# Substitutions in a minibinder against a DUF4288 protein

A tryptophan sits on one of the target's strands, in a site that also offers isoleucines, glutamines and charged side chains. The target is a DUF4288 domain-containing protein from Sphingobacteriales, and the binder is a helical miniprotein of 67 residues.

Target sequence: MNWYVAKLIFRITCGNGNHQPQFDEQLRLVSASGEKEALRKAQKLISEEKLIMGNKNQSAIRWDFINMTELYQVDELKDGSEIYCNILEVNNVEEYIEMSNQKALLISQNQQTSVTTTI

Starting binder: MTRYQKRLKRLQTFQVEQSLKRKGEKVLNEEDLEQAKKDWYKEYNVPYSEEIDMVLTLAVREVMKRQ

Predicted complex (target, then binder):
């Protein structure tokens, strides 16, 4: 039995949608004996999410599922395990580092941001 | 809190933070909290409900904690 991570993308729409476009990127764990079972479980998870969110999202705040963009096996879930890797190219290195520093400062002040950042 | 409410809190925390950042404002007291909630309803055009409002209060308090 191994652990897999599925990356799920939802579009968020509030009210009449007249606001800055917003997306929710989620990482979800599934346990499976292989990739075929992991895919099946991830698809079942997505179906359950659509049902739950559909019941709450019909009138005012919607999480509309867009896609699963990644499904990958992870090593043991223990201290130091690599859960996620994302290699980027950026246009302005100083802006990227400054945004990174701002997020790091919030961690040391016992504050966490839930901001999904575009680079 | 339910799974839905946790997701809603995360979303509203992000939304309130972004709104405050654009306006150069902070939430320092209960009066600011109530104003931030009113601004959220106006910006997102969401009708009042007890659940949405309760979670919104928690989200603004989370933002206050992070400031």
């Amino acid at each position: 039995m191994n652990w897999y991570v599925a990356k799920l993308i939802f579009r968020i729409t509030c009210g009449n949608g007249n606001h800055q476009p917003q997306f929710d990127e989620q990482l979800r764990l599934v346990s499976a004996s292989g990739e075929k079972e992991a895919l099946r479980k991830a698809q079942k998870l997505i179906s359950e999410e659509k049902l739950i969110m559909g019941n709450k999202n019909q009138s005012a705040i919607r999480w509309d599922f867009i896609n699963m963009t990644e499904l990958y096996q992870v090593d043991e879930l223990k201290d130091g395990s690599e859960i996620y890797c994302n290699i980027l190219e950026v246009n302005n290195v100083e802006e990227y580092i400054e945004m990174s520093n701002q997020k790091a400062l919030l961690i040391s002040q016992n504050q966490q941001t839930s901001v999904t950042t575009t680079i | 809190m339910t799974r839905y409410q946790k997701r809603l809190k995360r979303l509203q925390t992000f939304q309130v933070e972004q709104s405050l950042k654009r306006k150069g404002e902070k939430v320092l007291n209960e009066e600011d909290l109530e104003q931030a909630k009113k601004d959220w309803y106006k910006e997102y055009n969401v009708p009042y409900s007890e659940e949405i409002d309760m979670v919104l209060t928690l989200a603004v308090r989370e933002v206050m904690k992070r400031q």

All structures and binding effects here are computational predictions, with no experimental measurement behind them. Each trial modifies the template, meaning the best design so far, and is compared with it. Residues belong to the binder unless marked as the target's.

## Trial 1: Q15Y and Q67N

Gln15, on helix 1, hydrogen-bonds to target Gln22, while the terminal Gln67 has no lasting contact. With Q15Y and Q67N, computed binding goes down sharply. The variant cannot be placed reliably on the target. Tyrosine may be too bulky to replace the amide, though the substitutions are not tested separately.

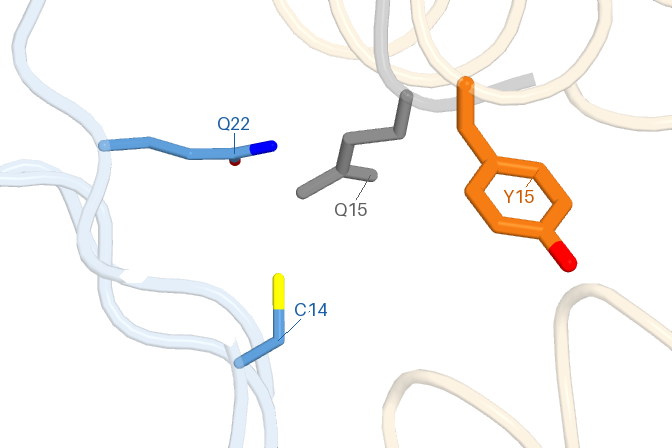
Q15Y near target Cys14 and Gln22, with the old side chain gray, the new one orange and target residues blue. The close-ups each come from a single predicted structure, whose polar contacts are dashed; the text follows the consensus of the predictions, so the two can differ.

## Trial 2: L8K

Leu8, on helix 1, only grazes target Ile61 and Trp63. L8K sends computed binding far down. Lys8 lies against the tryptophan, but Tyr4 leaves target Met53 and Lys56, and Val46 leaves target Ile61. A charge probably suits this nonpolar patch poorly.

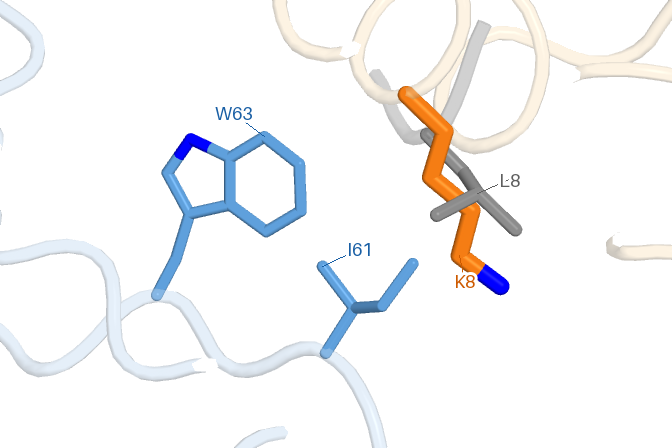
L8K with target Ile61 and Trp63.

## Trial 3: F14D and E17S

On helix 1, Phe14 rests against target Gln22 and Glu17 has no steady partner. Computed binding goes down steeply with F14D and E17S. Asp14 touches target Val115 instead, Ser17 stays free, and Tyr44 loses its hydrogen bond to target Gln22. Removing the ring may loosen this region.

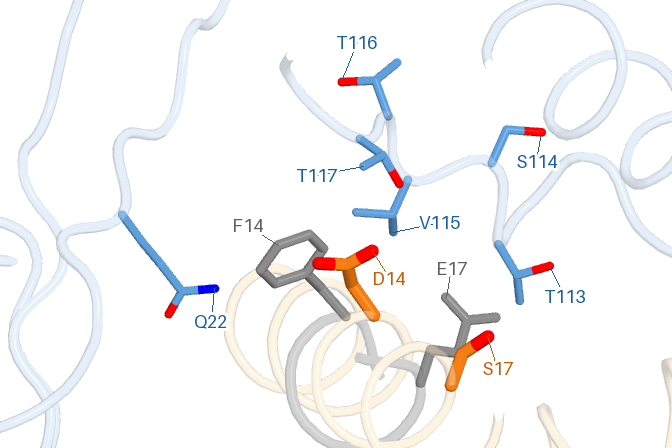
F14D and E17S with target Gln22 and the stretch from Thr113 to Thr117.

## Trial 4: I52K and R66S

On helix 3, Ile52 meets target Ile61 and Arg66 brushes target Leu106. After I52K and R66S, computed binding goes down. Lys52 still reaches the isoleucine, and Ser66 remains peripheral. Putting a charge into a hydrophobic contact is the likelier cost, although neither change is isolated.

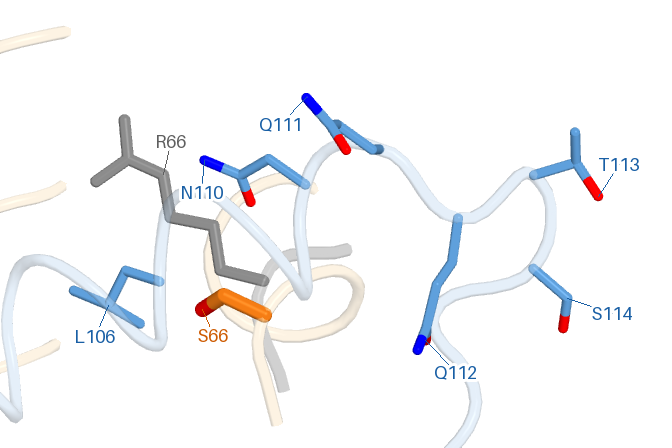
R66S with target Leu106 and the stretch from Asn110 to Ser114.

## Trial 5: Q15L

Q15L, made alone, replaces the glutamine that hydrogen-bonds to target Gln22. Computed binding goes down by a wide margin, and no dependable pose emerges. Leucine is close to glutamine in size but has no polar tip. Together with trial 1, this suggests that the position needs the amide's particular shape and hydrogen bonding.

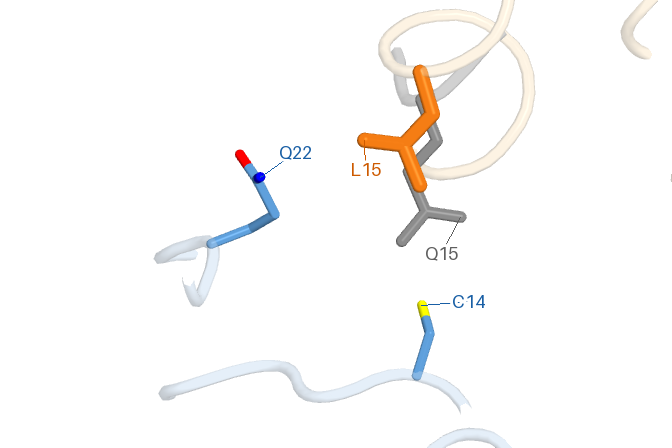
Q15L with target Cys14 and Gln22.

## Trial 6: R3Q and L11V

On helix 1, Arg3 forms a salt bridge with target Glu49 while lying near the like-charged target Arg28. Leu11 nestles against target Ile12 and Trp63. R3Q with L11V takes computed binding down. Val11 keeps its partners, but Gln3 has none. Either the missing ion pair or valine's shorter reach could be responsible.

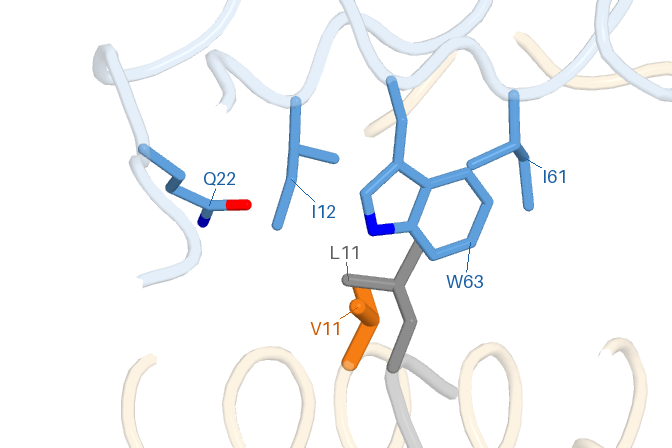
L11V with target Ile12, Gln22, Ile61 and Trp63.

## Trial 7: Y4Q and Y44L

Tyr4, on helix 1, lies against target Met53 and Lys56. Tyr44, on helix 2, covers target Cys14 and His19 and hydrogen-bonds to target Gln22. Under Y4Q and Y44L, computed binding goes down heavily. Gln4 only skims the surface, and Leu44 keeps the packing without the hydrogen bond. Both losses plausibly contribute.

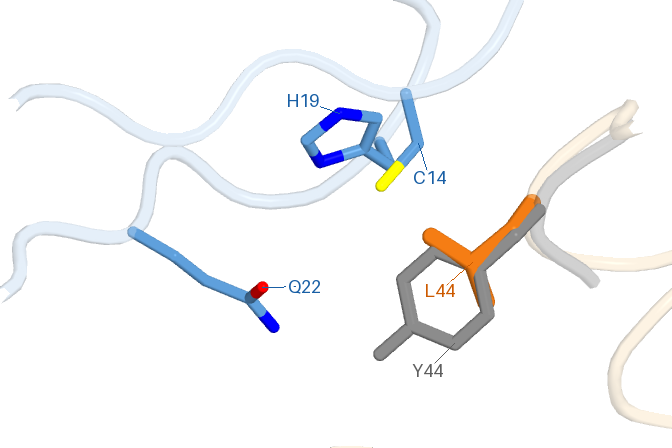
Y44L with target Cys14, His19 and Gln22.

## Trial 8: L11K and F14Q

L11K replaces the leucine on target Ile12 and Trp63, and F14Q replaces the ring beside target Gln22. Computed binding goes far down, leaving the pose uncertain. Making both side chains polar probably removes much of helix 1's hydrophobic face, but their separate effects are unknown.

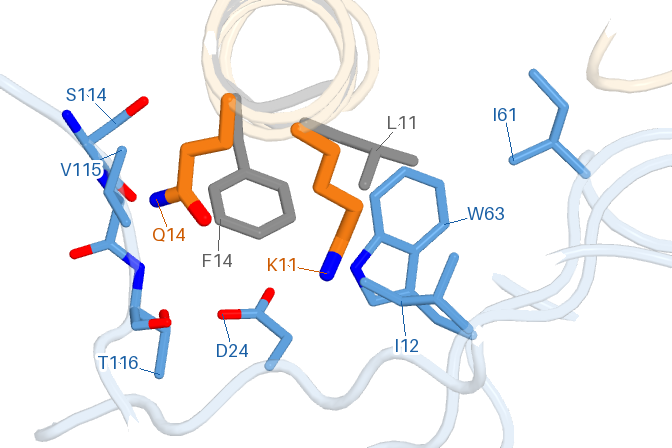
L11K and F14Q, laid onto the earlier design's pose, with target residues including Ile12, Asp24, Ile61 and Trp63.

## Trial 9: R66Q

R66Q changes the arginine that lightly touches target Leu106. Computed binding holds about level, and the template stays. Gln66 makes similarly faint contact with target Gln112, so this end of helix 3 seems to contribute little.

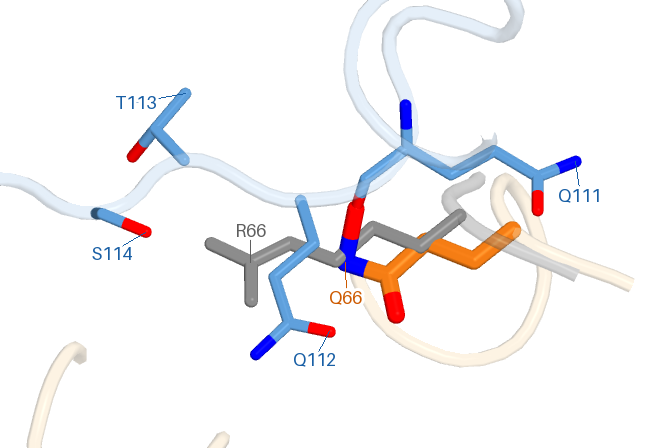
R66Q with target Gln111, Gln112, Thr113 and Ser114.

## Trial 10: V46A and K65S

Val46, in the loop after helix 2, touches target Ile61, whereas Lys65 on helix 3 has no regular partner. The pair V46A and K65S brings computed binding down sharply. Ser65 gains a backbone hydrogen bond with target Thr113, but Ala46 loses contact, and Arg3 parts from target Glu49. The smaller loop residue may unsettle the binder's seating.

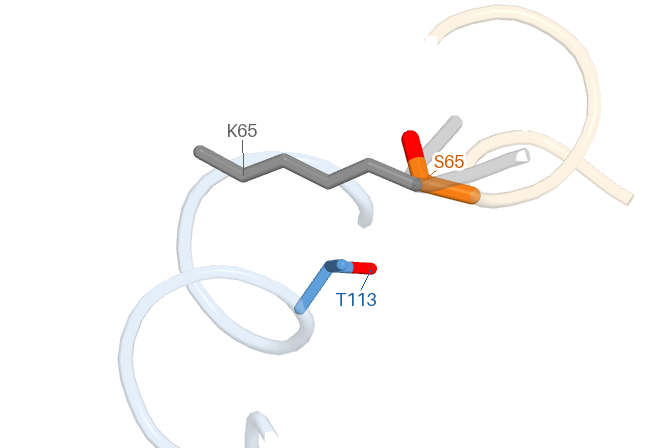
K65S with target Thr113.

## Trial 11: R10K

Arg10, on helix 1, forms a salt bridge with target Asp24. With R10K, computed binding goes up, and the variant becomes the template. Lys10 has no steady contact. Instead, Arg7, a turn away, takes over target Asp24 and settles against target Gln26. The two arginines may have been competing for the same acid.

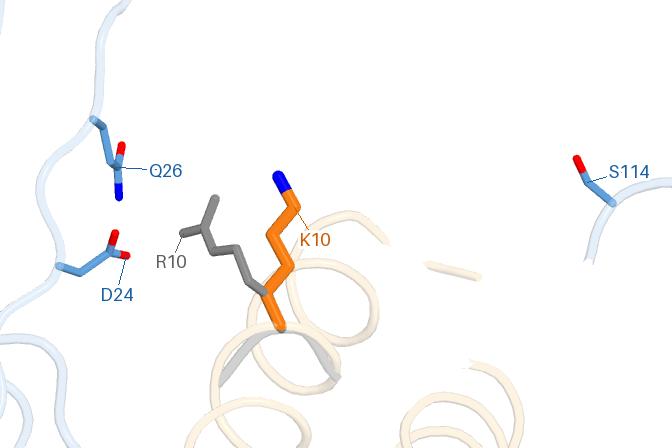
R10K with target Asp24, Gln26 and Ser114.

## Trial 12: L8F and I52V

Leu8 skims target Ile61 and Trp63, and Ile52 leans on that same isoleucine. Computed binding goes down with L8F and I52V. Phe8 reaches target Lys56, Ile61 and Trp63, but Val52 loses contact, the pose shifts, and Arg7 gives up target Asp24. The ring's extra packing apparently fails to offset these losses.

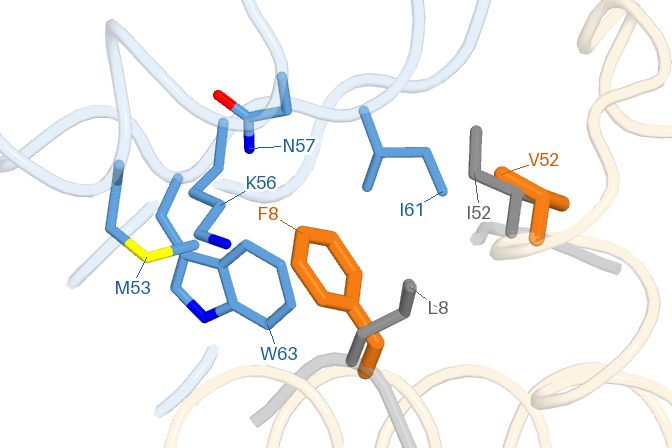
L8F and I52V with target Met53, Lys56, Asn57, Ile61 and Trp63.

## Trial 13: L8F and R66S

L8F again replaces the leucine beside target Ile61 and Trp63, now with R66S at the arginine skirting target Leu106, Gln109 and Asn110. Computed binding goes down. Phe8 presses against both hydrophobic residues, while Val46 loses target Ile61 and Glu51 loses its salt bridge to target Lys56. Since position 66 tolerated glutamine, crowding by the ring is the likelier explanation.

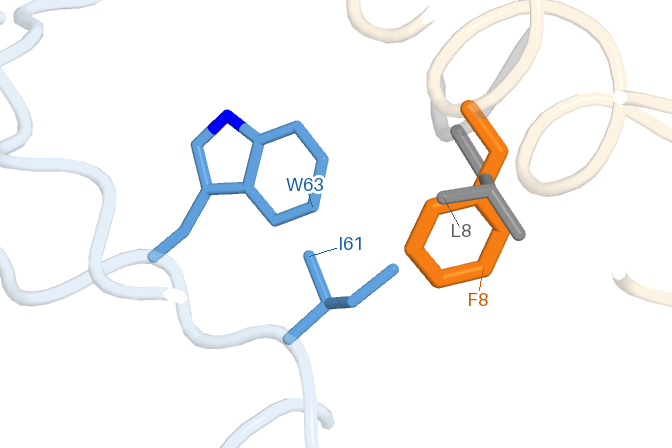
L8F with target Ile61 and Trp63.

## Trial 14: R3E and L8K

R3E reverses the charge paired with target Glu49, and L8K replaces the leucine near target Ile61 and Trp63. Together they take computed binding down. Glu3 finds no partner, Lys8 lies along the tryptophan, and Arg7 loses target Asp24 and Gln26. Both new charges may be poorly placed.

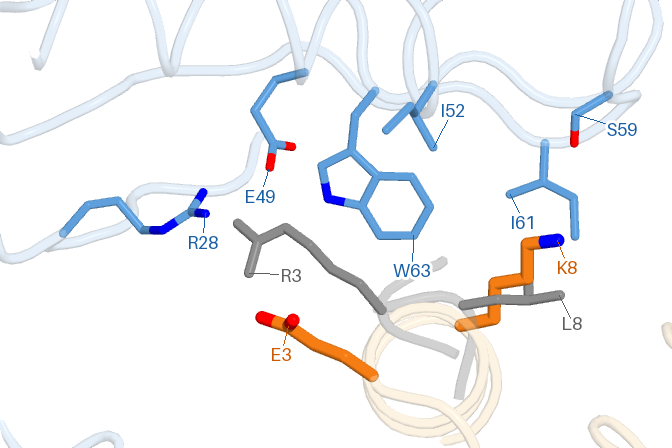
L8K and R3E with target Arg28, Glu49, Ile52, Ser59, Ile61 and Trp63.

## Trial 15: R7K and Q12L

Arg7 pairs with target Asp24, touches target Gln26, Met53 and Trp63, and sits close to target Arg28. Gln12, also on helix 1, has no lasting contact. With R7K and Q12L, computed binding goes up, and both join the template.

Lys7 keeps target Asp24 and Met53 without the close approach to target Arg28. Arg3 gains a hydrogen bond to target Gln26, and Leu8 closes onto target Ile61. Less charge repulsion may help, as may a steadier helix from Leu12, which stays off the target. Neither substitution can be credited alone.

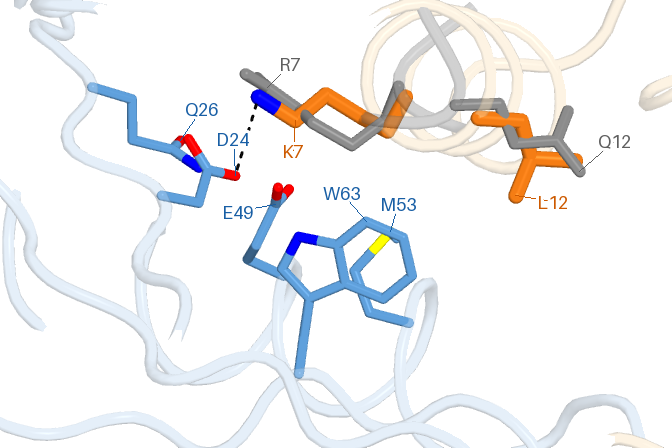
R7K and Q12L with target Asp24, Gln26, Glu49, Met53 and Trp63.

## Trial 16: W40F and E51K

Trp40, on helix 2, rests on target Ile61, and Glu51, on helix 3, now only brushes target Lys56 and Asn57. W40F and E51K move computed binding down. Phe40 keeps its contact, Lys51 has none, and Tyr4 shifts from target Lys56 toward target Trp63. The smaller ring or repulsion from the target lysine could explain the loss.

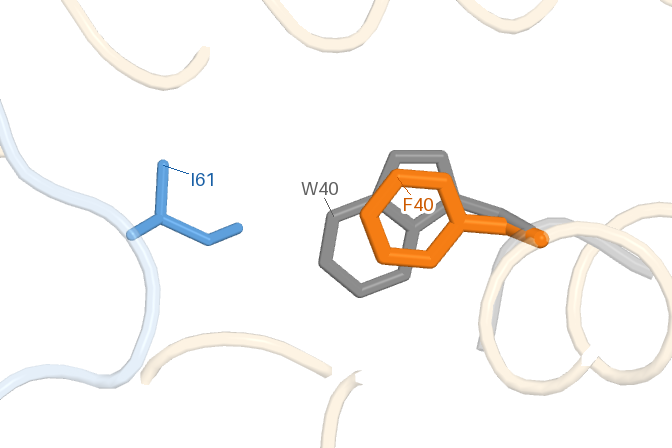
W40F with target Ile61.

## Trial 17: S49K and E51R

Ser49, in the loop before helix 3, hydrogen-bonds to target Asn57, and Glu51 lies near target Lys56. Computed binding goes down after S49K and E51R. Neither new side chain holds onto the target. The hydrogen bond is gone, and added positive charge probably sits poorly near the target lysine.

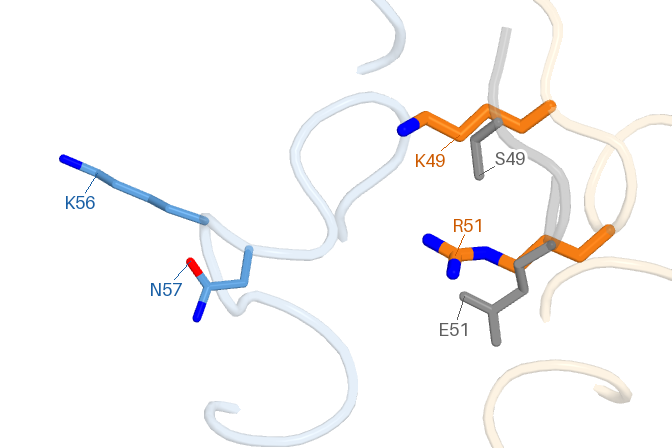
S49K and E51R with target Lys56 and Asn57.

## Trial 18: N45D

The loop residue Asn45 lies against target Asn16. N45D leaves computed binding essentially unchanged and is not carried forward. Asp45 adds hydrogen bonds to that asparagine's backbone and side chain, perhaps only repaying the cost of taking water away from a carboxylate.

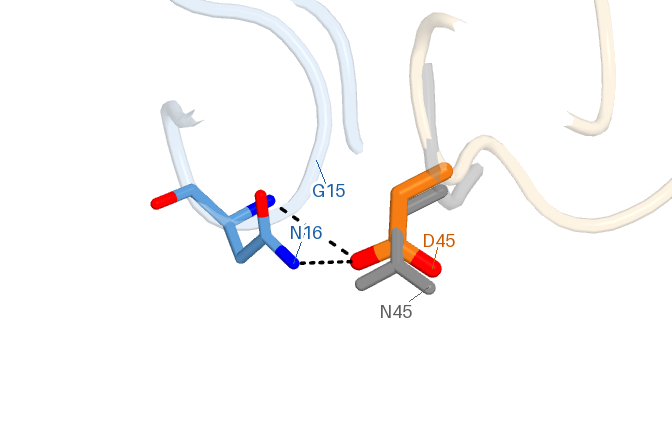
N45D with target Gly15 and Asn16.

## Trial 19: R3E

Near target Arg28, Arg3 now engages target Gln26, Glu49 and Ile52. With R3E alone, computed binding goes down. Glu3 keeps none of these contacts, and Lys7 switches from target Asp24 to target Glu49. As trials 6 and 14 also suggest, arginine's interactions here seem to outweigh repulsion from the neighboring target arginine.

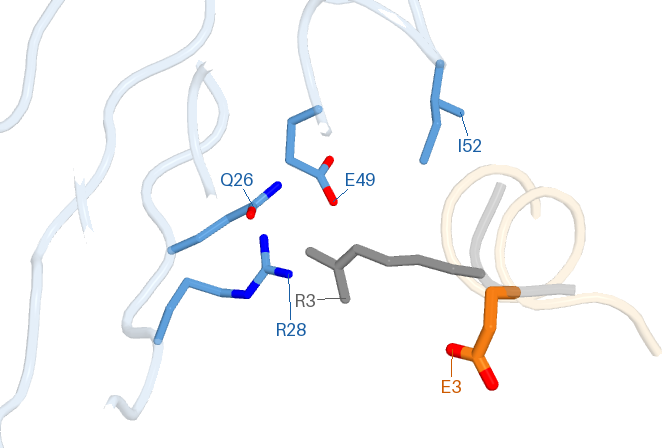
R3E with target Gln26, Arg28, Glu49 and Ile52.

## What the target wants from a binder

The best design comes from trial 15 and carries R7K, R10K and Q12L. Its computed binding is far above the starting design's, and its interface is predicted with confidence.

Final binder: MTRYQKKLKKLLTFQVEQSLKRKGEKVLNEEDLEQAKKDWYKEYNVPYSEEIDMVLTLAVREVMKRQ

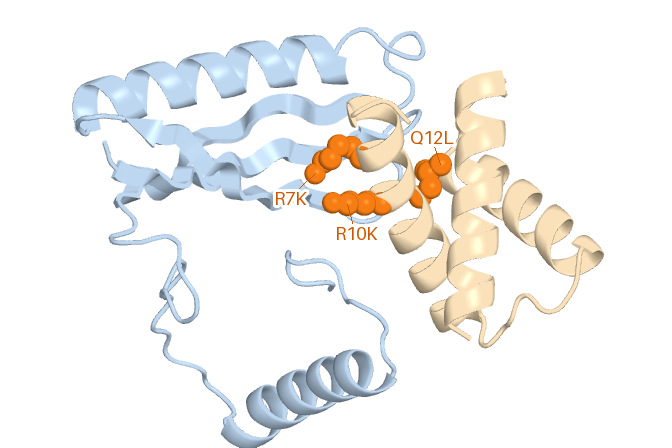
The final complex, with the target pale blue, the binder pale orange and side chains that differ from the start as orange spheres.

The predictions favor nonpolar cover for target Ile12, Ile61 and Trp63, supplied by Leu8, Leu11, Trp40 and Ile52. At position 8, leucine does better than the variants carrying lysine or phenylalanine. Around target Gln22, they favor the amide of Gln15, flanked by Phe14 and Tyr44. Tyr4 covers target Met53 and Lys56, and the small loop residues Val46 and Ser49 also appear worth keeping. Many of these positions changed only in pairs, so their individual weights are uncertain.

For charge, the predictions favor Arg3 facing target Glu49, Lys7 facing target Asp24, and lysine over arginine at position 10. Positions 45 and 66 tolerate modest polar changes. The changes to avoid are charges in the hydrophobic patch, loss of the Gln15 amide, an acid at position 3, and added positive charge near target Lys56.